# Fitting a nanobody to a greasy patch among charges on an EthD domain

This site on an EthD domain-containing protein from Periconia mixes hydrophobic side chains with charges of both signs, spread over helices and nearby strands. A binder has to cover the greasy parts while leaving each charge a partner or access to water.

Target: MSSSPTTPGLIITLLVKRKPNLTFNETYLHETHIPLVEKHWGPHGLINRTAARVLDETSEYAYSITMTWDSEEAWMKAAQDEEGMRSVREDVGGVTDGEVILIIGKVL

Starting nanobody: EVQLVESGGGLVQAGGSLRLSCVASGISIRYRLLAWYRQPPGNERDWVATILDDKTEYADSVKGRFTVSRDNAKNTLYLQMNSLEPEDTATYYCWDAQSDIWGQGTLVTVSS

Here is the predicted structure of the unmutated complex.
């Protein structure tokens, strides 16, 4: 049986690197990108996503997005939806023109 | 720069076996989500198998016949294909989810 929504097994962290004149469109994120993510990955066990602006302006990173998943298996099934993966990844350009680093971690 | 290069494809009789290799450079394959896909002639690309850490998953059509594995020392992903059927004829691609990089593909033809 899959774990409950309050017992995540995997965390994916996206970090947006800081650069001069970085664009980050918060309206697009909330009104377009997040609904797209929910459409493709919600059925596969994505529990939560939280976006934050990094407060330390000297940090190498300007924004972070944390996604919690039911399990490693849930993320593996989401990844097999190649069209969904491509759609979400290609839509990132509507949110930001920055380099995005993806970090995958197993919940301890 | 991430690169993935598949090899090991070829012509094989039904019932036979092949092992495909995907050599990675620019990344360590350890702890990454990697997958095999295939594109049959004239058809769309289909998922075959995925590996993440010590977990593997397979499409129903290949379960029990195909095994995905990796050799971290050689930075290589493998697909062992047994009991091949003509329906397995396709170009096989490896894919790294984190970078969204695909290999060039290797053709497998299974003759009846």
């Amino acid at each position: 049986m899959s774990s409950s929504p309050t017992t995540p097994g995997l965390i994916i962290t996206l970090l947006v690197k800081r650069k001069p004149n970085l664009t980050f469109n918060e309206t697009y994120l909330h009104e377009t990108h997040i609904p797209l993510v929910e459409k493709h990955w919600g059925p596969h066990g994505l529990i939560n996503r939280t976006a934050a602006r990094v407060l330390d302006e000297t940090s190498e990173y300007a924004y972070s997005i944390t996604m919690t998943w039911d399990s490693e298996e849930a993320w593996m099934k989401a990844a097999q939806d190649e069209e969904g993966m491509r759609s979400v990844r290609e839509d990132v350009g509507g949110v930001t023109d920055g380099e995005v680093i993806l970090i995958i971690g197993k919940v301890l | 720069e991430v690169q993935l290069v598949e090899s090991g494809g070829g012509l094989v009789q039904a019932g036979g076996s092949l092992r495909l290799s995907c050599v990675a450079s620019g990344i360590s394959i350890r702890y990454r989500l990697l997958a095999w896909y295939r594109q049959p002639p004239g058809n769309e690309r289909d998922w075959v198998a995925t590996i993440l850490d010590d977990k593997t998953e397979y499409a129903d059509s290949v379960k029990g016949r195909f095994t995905v594995s990796r050799d971290n020392a050689k930075n290589t992903l493998y697909l062992q294909m047994n009991s091949l059927e003509p329906e397995d004829t396709a170009t096989y691609y490896c894919w790294d989810a984190q970078s969204d990089i695909w290999g060039q593909g290797t053709l497998v033809t299974v003759s009846s």

The structures here are predicted, and every binding outcome is computed from their interfaces, not measured. Numbering is sequential along each chain, not an antibody scheme. Substitutions are always in the binder, and the residues they touch are the target's.

## 1. R32→H/L52→Y/E57→I

R32 sits in CDR1, and L52 and E57 in CDR2. The starting design has no reliable pose, so their contacts are unknown. Introduced into the binder, these substitutions improve the predicted affinity, and this mutant becomes the running best.

Y52 lies against target E72, W75, M76 and I104, and I57 against E73, M76 and K77, while H32 makes no lasting contact. Removing an acid near E73 and covering M76 plausibly help, though no substitution is isolated.

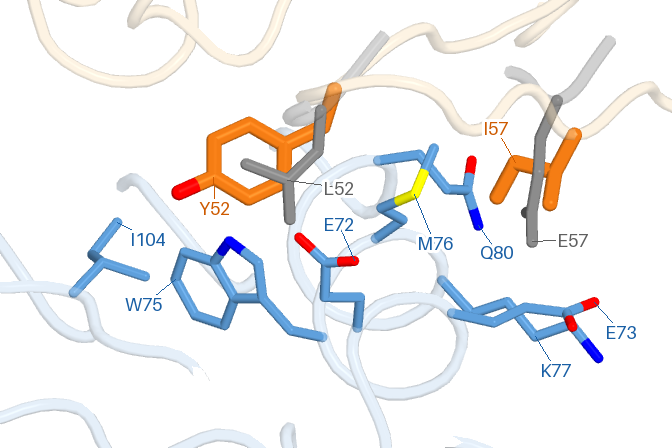
L52→Y/E57→I near target E72, E73, W75, M76 and I104, with old side chains gray, new ones orange and target residues blue. Only one of the repeated predictions is pictured each time, with dashes for its possible hydrogen bonds; the text counts only contacts that most of the models share.

## 2. T50→L/A97→I/D100→Y

T50 in CDR2 grazes M76 and Q80. In CDR3, A97 makes a backbone hydrogen bond to R89, and D100 forms a salt bridge with R89 near the like-charged E82. Once these substitutions are introduced, the nanobody is predicted to be a weaker binder.

No dependable pose remains. Added bulk at all three positions may crowd the helical face.

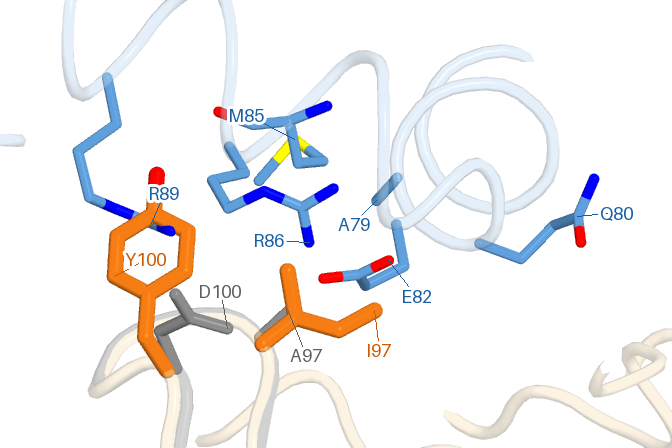
D100→Y/A97→I overlaid on the earlier pose, near target E82, M85 and R89.

## 3. L33→Q/A97→V

L33 in CDR1 rests on W75, M76 and A79, and A97 bonds to R89 through the backbone. For this mutant, computed affinity roughly matches the running best, which stays in place.

Q33 hydrogen-bonds to W75 and still touches M76, V97 keeps the R89 bond, and binder W95 leaves A79. The new polar contact may offset the lost packing.

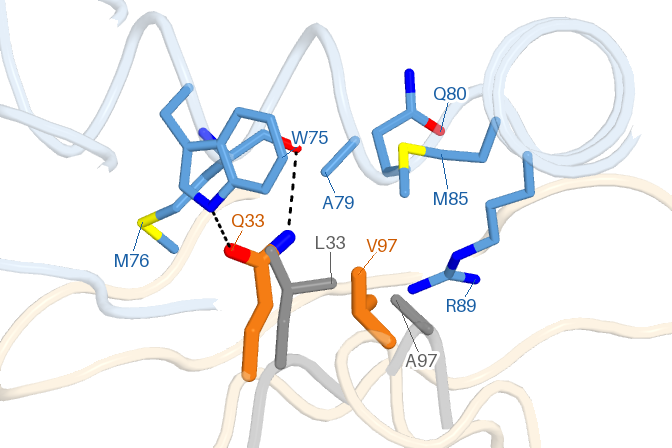
L33→Q/A97→V near target W75, M76, A79 and R89.

## 4. Y52→F/D53→E/D100→N

Y52 covers E72, W75, M76 and I104. D53 in CDR2 pairs with K106 while pressing against the acidic E72, and D100 pairs with R89. According to the prediction, these substitutions leave the binder about as good at holding the target, so they are not kept.

Both salt bridges become simple packing contacts. F52 additionally reaches L10, and binder K55 meets E73. Those gains, with less acid-to-acid repulsion, may balance the losses.

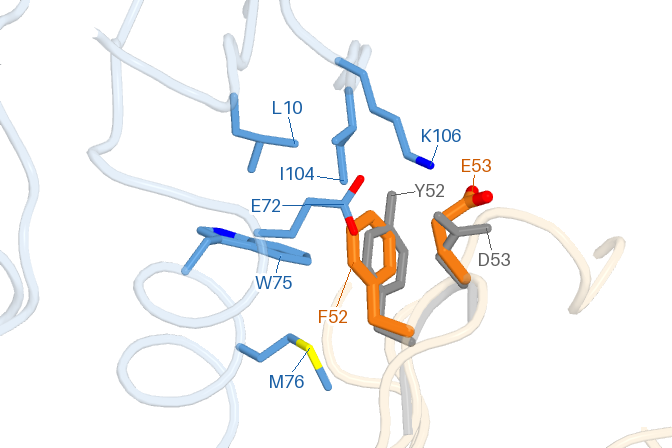
Y52→F/D53→E near target L10, E72, I104 and K106.

## 5. L33→Q/I57→M/D100→W

L33 touches W75, M76 and A79, I57 spans E73, M76 and K77, and D100 pairs with R89. This mutant's affinity is estimated to be far lower than that of the running best.

The pose becomes uncertain. Mutants 3 and 4 tolerated Q33 and a neutral residue at 100, so suspicion falls on the flexible methionine or the bulky tryptophan.

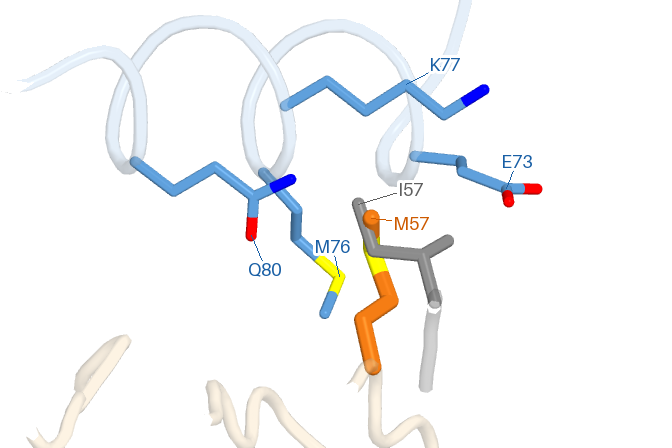
I57→M near target E73, M76 and K77.

## 6. L33→W/I57→L

L33 and I57 both contact M76, with L33 also on W75 and I57 on K77. For binding to the target, this pair is predicted to be very harmful.

The model finds no convincing placement. An indole may not fit at 33, though leucine's different branching at 57 could also matter.

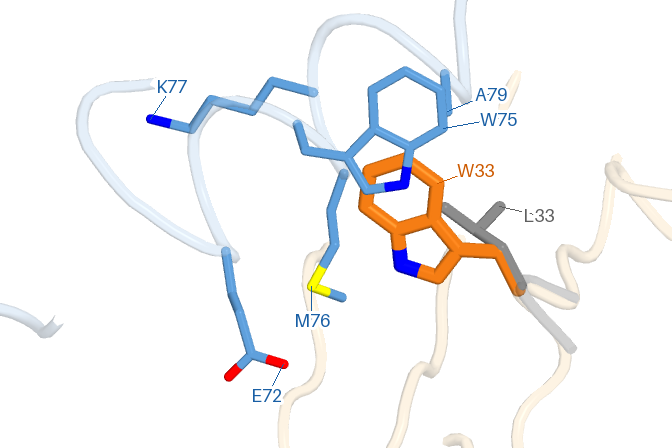
L33→W overlaid on the earlier pose, near target W75, M76 and A79.

## 7. L33→D/I57→V

The same two residues change, L33 on W75, M76 and A79 and I57 on E73, M76 and K77. Introduced into the binder, the pair severely compromises the modelled affinity.

There is no trustworthy pose. Burying a carboxylate against hydrophobic residues is probably costly, and valine offers less surface than isoleucine.

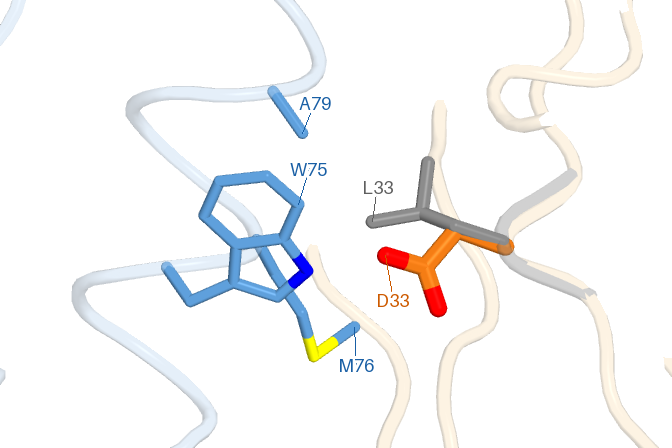
L33→D overlaid on the earlier pose, near target W75, M76 and A79.

## 8. L33→F/Y52→I/A97→Y

L33 and Y52 share W75 and M76, while A97 bonds to R89. Once these substitutions are introduced, the nanobody is expected to bind more weakly.

Its placement is unresolved. Two new rings may overfill the space around W75, although the change at 52 cannot be separated from them.

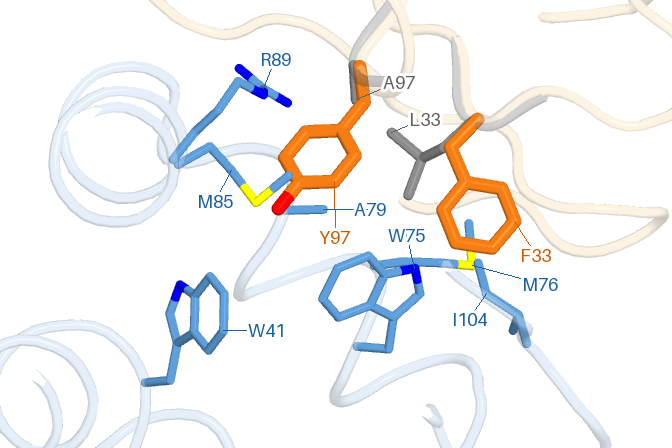
A97→Y/L33→F overlaid on the earlier pose, near target W75, M85 and R89.

## 9. D54→N/I57→W

D54 in CDR2 sits near the like-charged E72, and I57 lies on E73, M76 and K77. For this mutant, predicted affinity drops far below the running best.

No clear pose emerges. Neutralizing D54 should ease repulsion, so tryptophan's size is the more natural suspect.

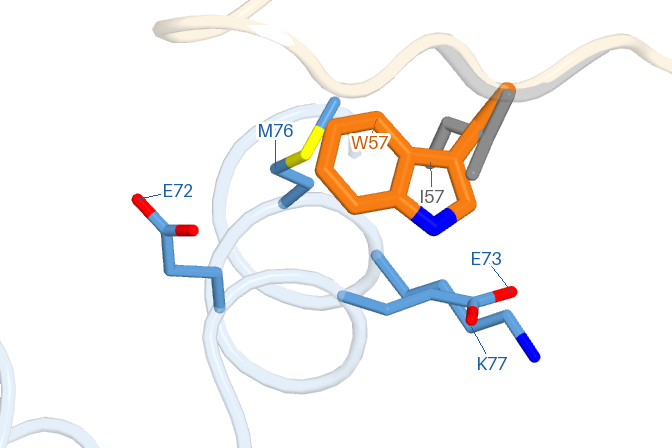
I57→W overlaid on the earlier pose, near target E73, M76 and K77.

## 10. D53→V/W95→Y

D53 touches E72 and pairs with K106, while W95 in CDR3 covers A79, E82 and M85. According to the prediction, these substitutions make the binder much worse at holding the target.

The complex is no longer well defined. Valine cannot pair with lysine and tyrosine covers less than tryptophan, so either may contribute.

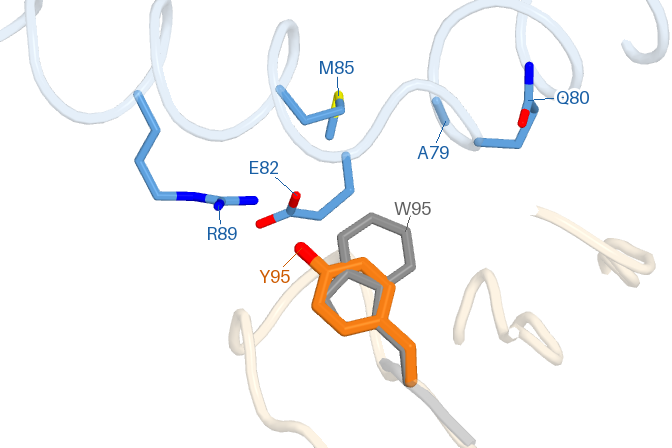
W95→Y overlaid on the earlier pose, near target A79, E82 and M85.

## 11. T50→Y/D53→T

T50 only brushes M76 and Q80, and D53 pairs with K106. This mutant's affinity is estimated to be much lower than that of the running best.

The pose is unreliable. Mutant 4 tolerated losing the K106 bridge, which hints at crowding by Y50, though threonine might also disturb the loop.

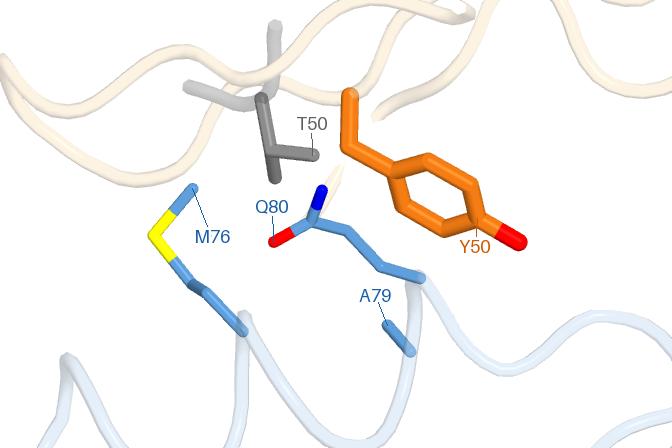
T50→Y near target M76, A79 and Q80.

## 12. L33→W/I57→Q/Q98→D

L33 and I57 flank M76, and Q98 in CDR3 lightly touches R89 and I104. For binding, the combination is computed to be strongly detrimental.

No credible pose results. W33 recurs from mutant 6, consistent with limited room there, but the two polar substitutions may share the blame.

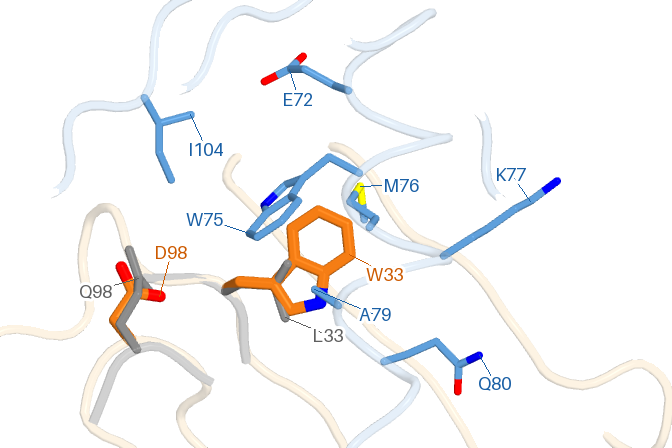
L33→W/Q98→D overlaid on the earlier pose, near target W75, M76 and I104.

## 13. T56→V/D100→N

T56 in CDR2 skims M76, and D100 pairs with R89. Introduced into the binder, these substitutions lower the predicted affinity.

V56 still only skims M76, N100 touches R89 without a salt bridge, and binder D53 loses its bridge to K106. Mutant 4 also lost both bridges, but gained packing that may have compensated.

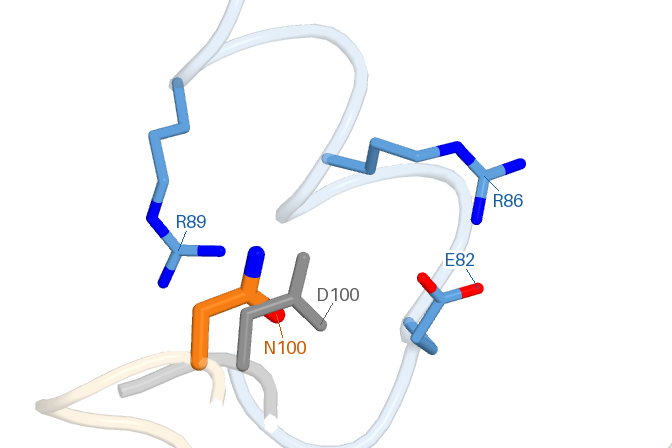
D100→N near target E82, R86 and R89.

## 14. D54→K/I57→W

D54 lies near E72, and I57 on E73, M76 and K77. Once this pair is introduced, the nanobody is modelled as a far weaker binder.

The pose is lost even though lysine could complement E72. W57, shared with mutant 9, is a plausible cause, but both mutants also remove D54.

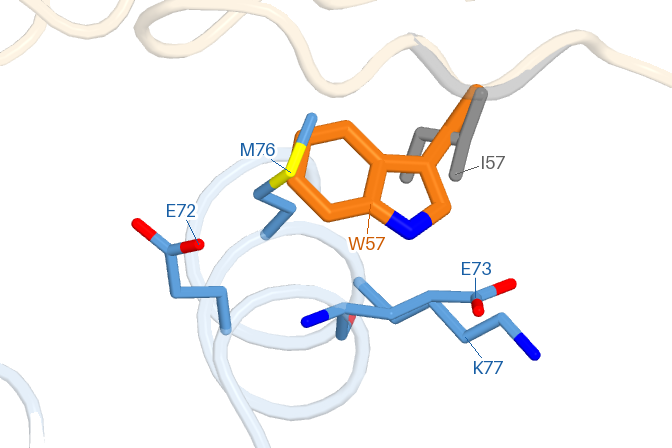
I57→W overlaid on the earlier pose, near target E72, E73, M76 and K77.

## 15. Y52→L/A97→L

Y52 covers E72, W75, M76 and I104, whereas A97 offers only its backbone bond to R89. For this mutant, predicted affinity rises far above the running best, which it replaces.

L97 keeps that bond and reaches target W75, A79 and L102. L52, the starting residue restored, holds just M76 and I104. Binder R45 gains a salt bridge to E82, while binder Y37, W95 and W102 lose contacts with Q80, A79 and E82, respectively. Leucine at 97 probably fills hydrophobic space that alanine left open, though the two substitutions are not tested separately.

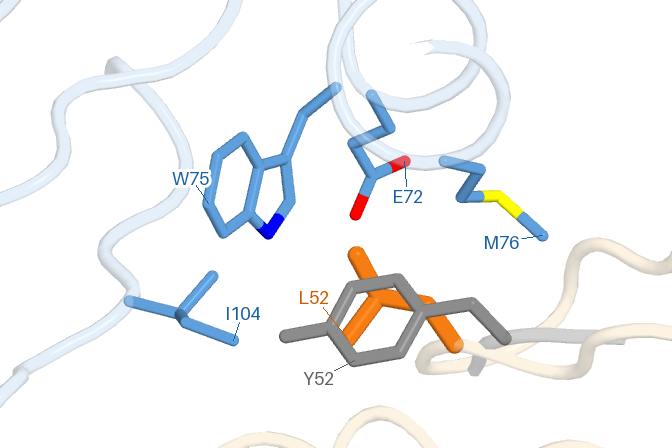
Y52→L near target E72, W75, M76 and I104.

## 16. I57→G/L97→H

I57 now rests on M76 and K77, and L97 on W75, A79 and L102 while bonding to R89. According to the prediction, the pair makes the binder far worse at holding the target.

G57 hardly reaches M76. H97 keeps W75 and L102 but loses A79 and the R89 bond. Binder Q98 picks up target L102, apparently too little to replace the lost hydrophobic cover.

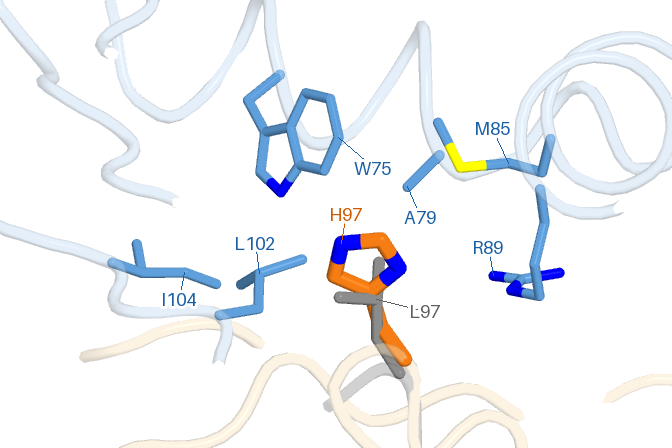
L97→H near target W75, A79, R89 and L102.

## 17. D54→S/W95→F

D54 is near E72, and W95 now only grazes A79 and R89. This mutant's affinity is estimated to fall well short of the running best.

S54 has no lasting contact, F95 brushes R89, and binder L97 trades target L102 for M85 and R89. These contacts hardly explain so large a drop. Perhaps W95 helps position CDR3.

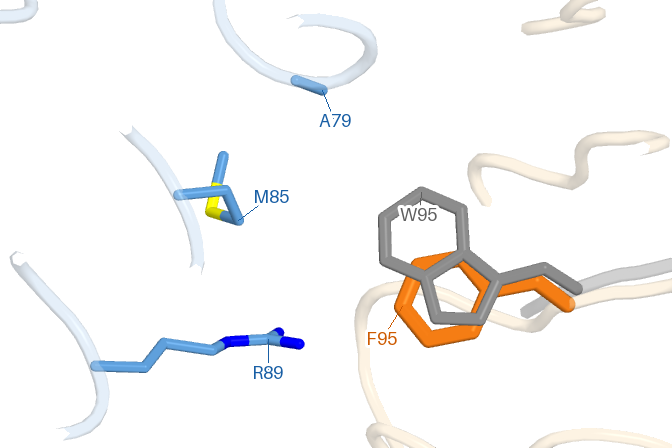
W95→F near target A79, M85 and R89.

## 18. I29→V/L33→Q

In CDR1, I29 makes no lasting contact, and L33 sits on W75, M76 and A79. For binding, this pair is predicted to be beneficial, and it becomes the running best.

Q33 hydrogen-bonds to W75 and packs against W75 and I104, while V29 stays clear of the target. Binder Y37 regains its bond to the Q80 backbone, W95 meets M85 and W102 meets E82, although L97 leaves A79. Q33 brought no net gain in mutant 3, so any benefit may depend on L52, L97 or V29.

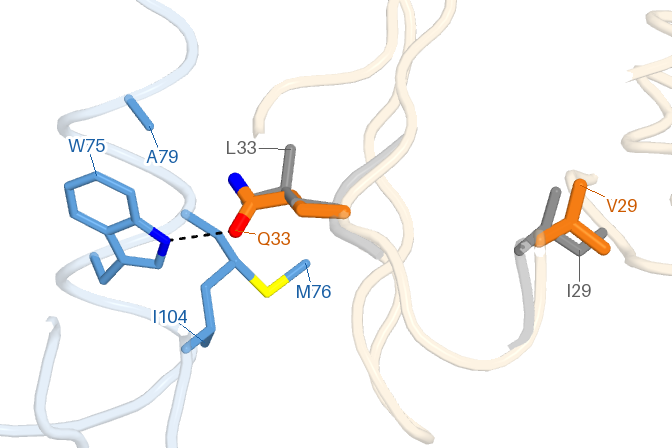
L33→Q/I29→V near target W75, M76, A79 and I104.

## 19. I57→L/L97→K

I57 touches E73, M76 and K77, and L97 lies on W75 and L102 while bonding to R89. Introduced into the binder, these substitutions sharply reduce the computed affinity.

L57 loses E73, and K97 keeps the packing but not the R89 bond. Binder K55 gains a salt bridge to E72, but Y37 and R45 lose their bonds to Q80 and E82. A charge in this hydrophobic spot probably shifts the whole interface.

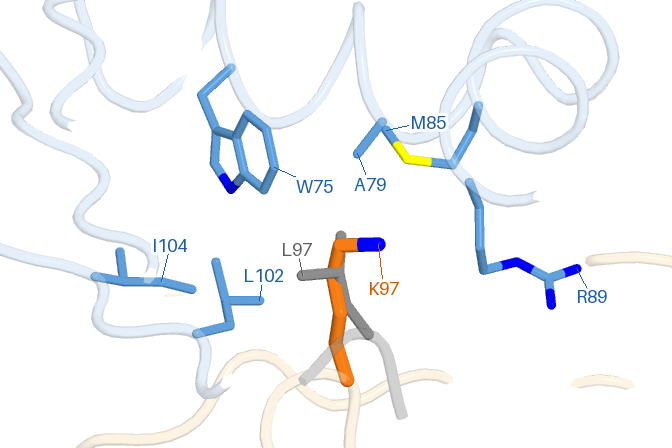
L97→K near target W75, R89 and L102.

## What this target wants

Mutant 18 is the overall best, with a confidently modelled interface and a predicted affinity far above the start. It carries I29→V, R32→H, L33→Q, E57→I and A97→L.

Final nanobody: EVQLVESGGGLVQAGGSLRLSCVASGISVRYHQLAWYRQPPGNERDWVATILDDKTIYADSVKGRFTVSRDNAKNTLYLQMNSLEPEDTATYYCWDLQSDIWGQGTLVTVSS

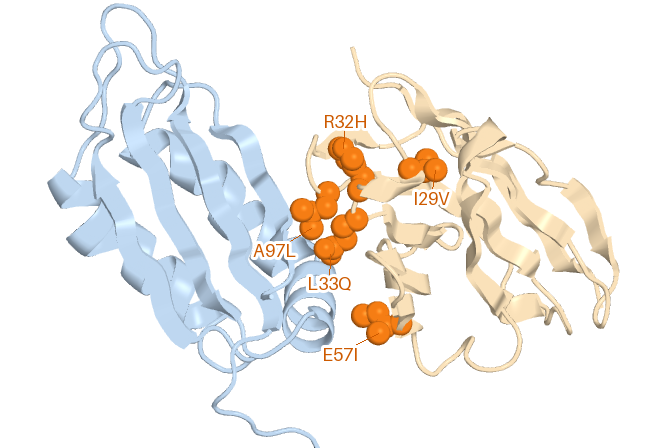
The final complex, with the target pale blue, the binder pale orange and side chains that differ from the start as orange spheres.

The predictions favor medium-sized aliphatic side chains over the target's hydrophobic patch: binder L97 on W75 and L102, L52 on M76 and I104, and I57 on M76 and its neighbors. At binder position 33 they favor glutamine, which can both pack on W75 and hydrogen-bond to it, and at 95 tryptophan, beside target M85.

Around that core, the favored design pairs binder D53 with target K106, D100 with R89 and framework R45 with E82. It also keeps the hydrogen bonds from binder Y37 to the Q80 backbone and from the L97 backbone to R89.

The predictions argue against aromatic bulk at binder positions 33, 50, 57 and 100, an acid at 33, histidine or lysine at 97, and replacing I57 or W95. Every mutant combines substitutions, so these preferences are inferred from the pattern across them.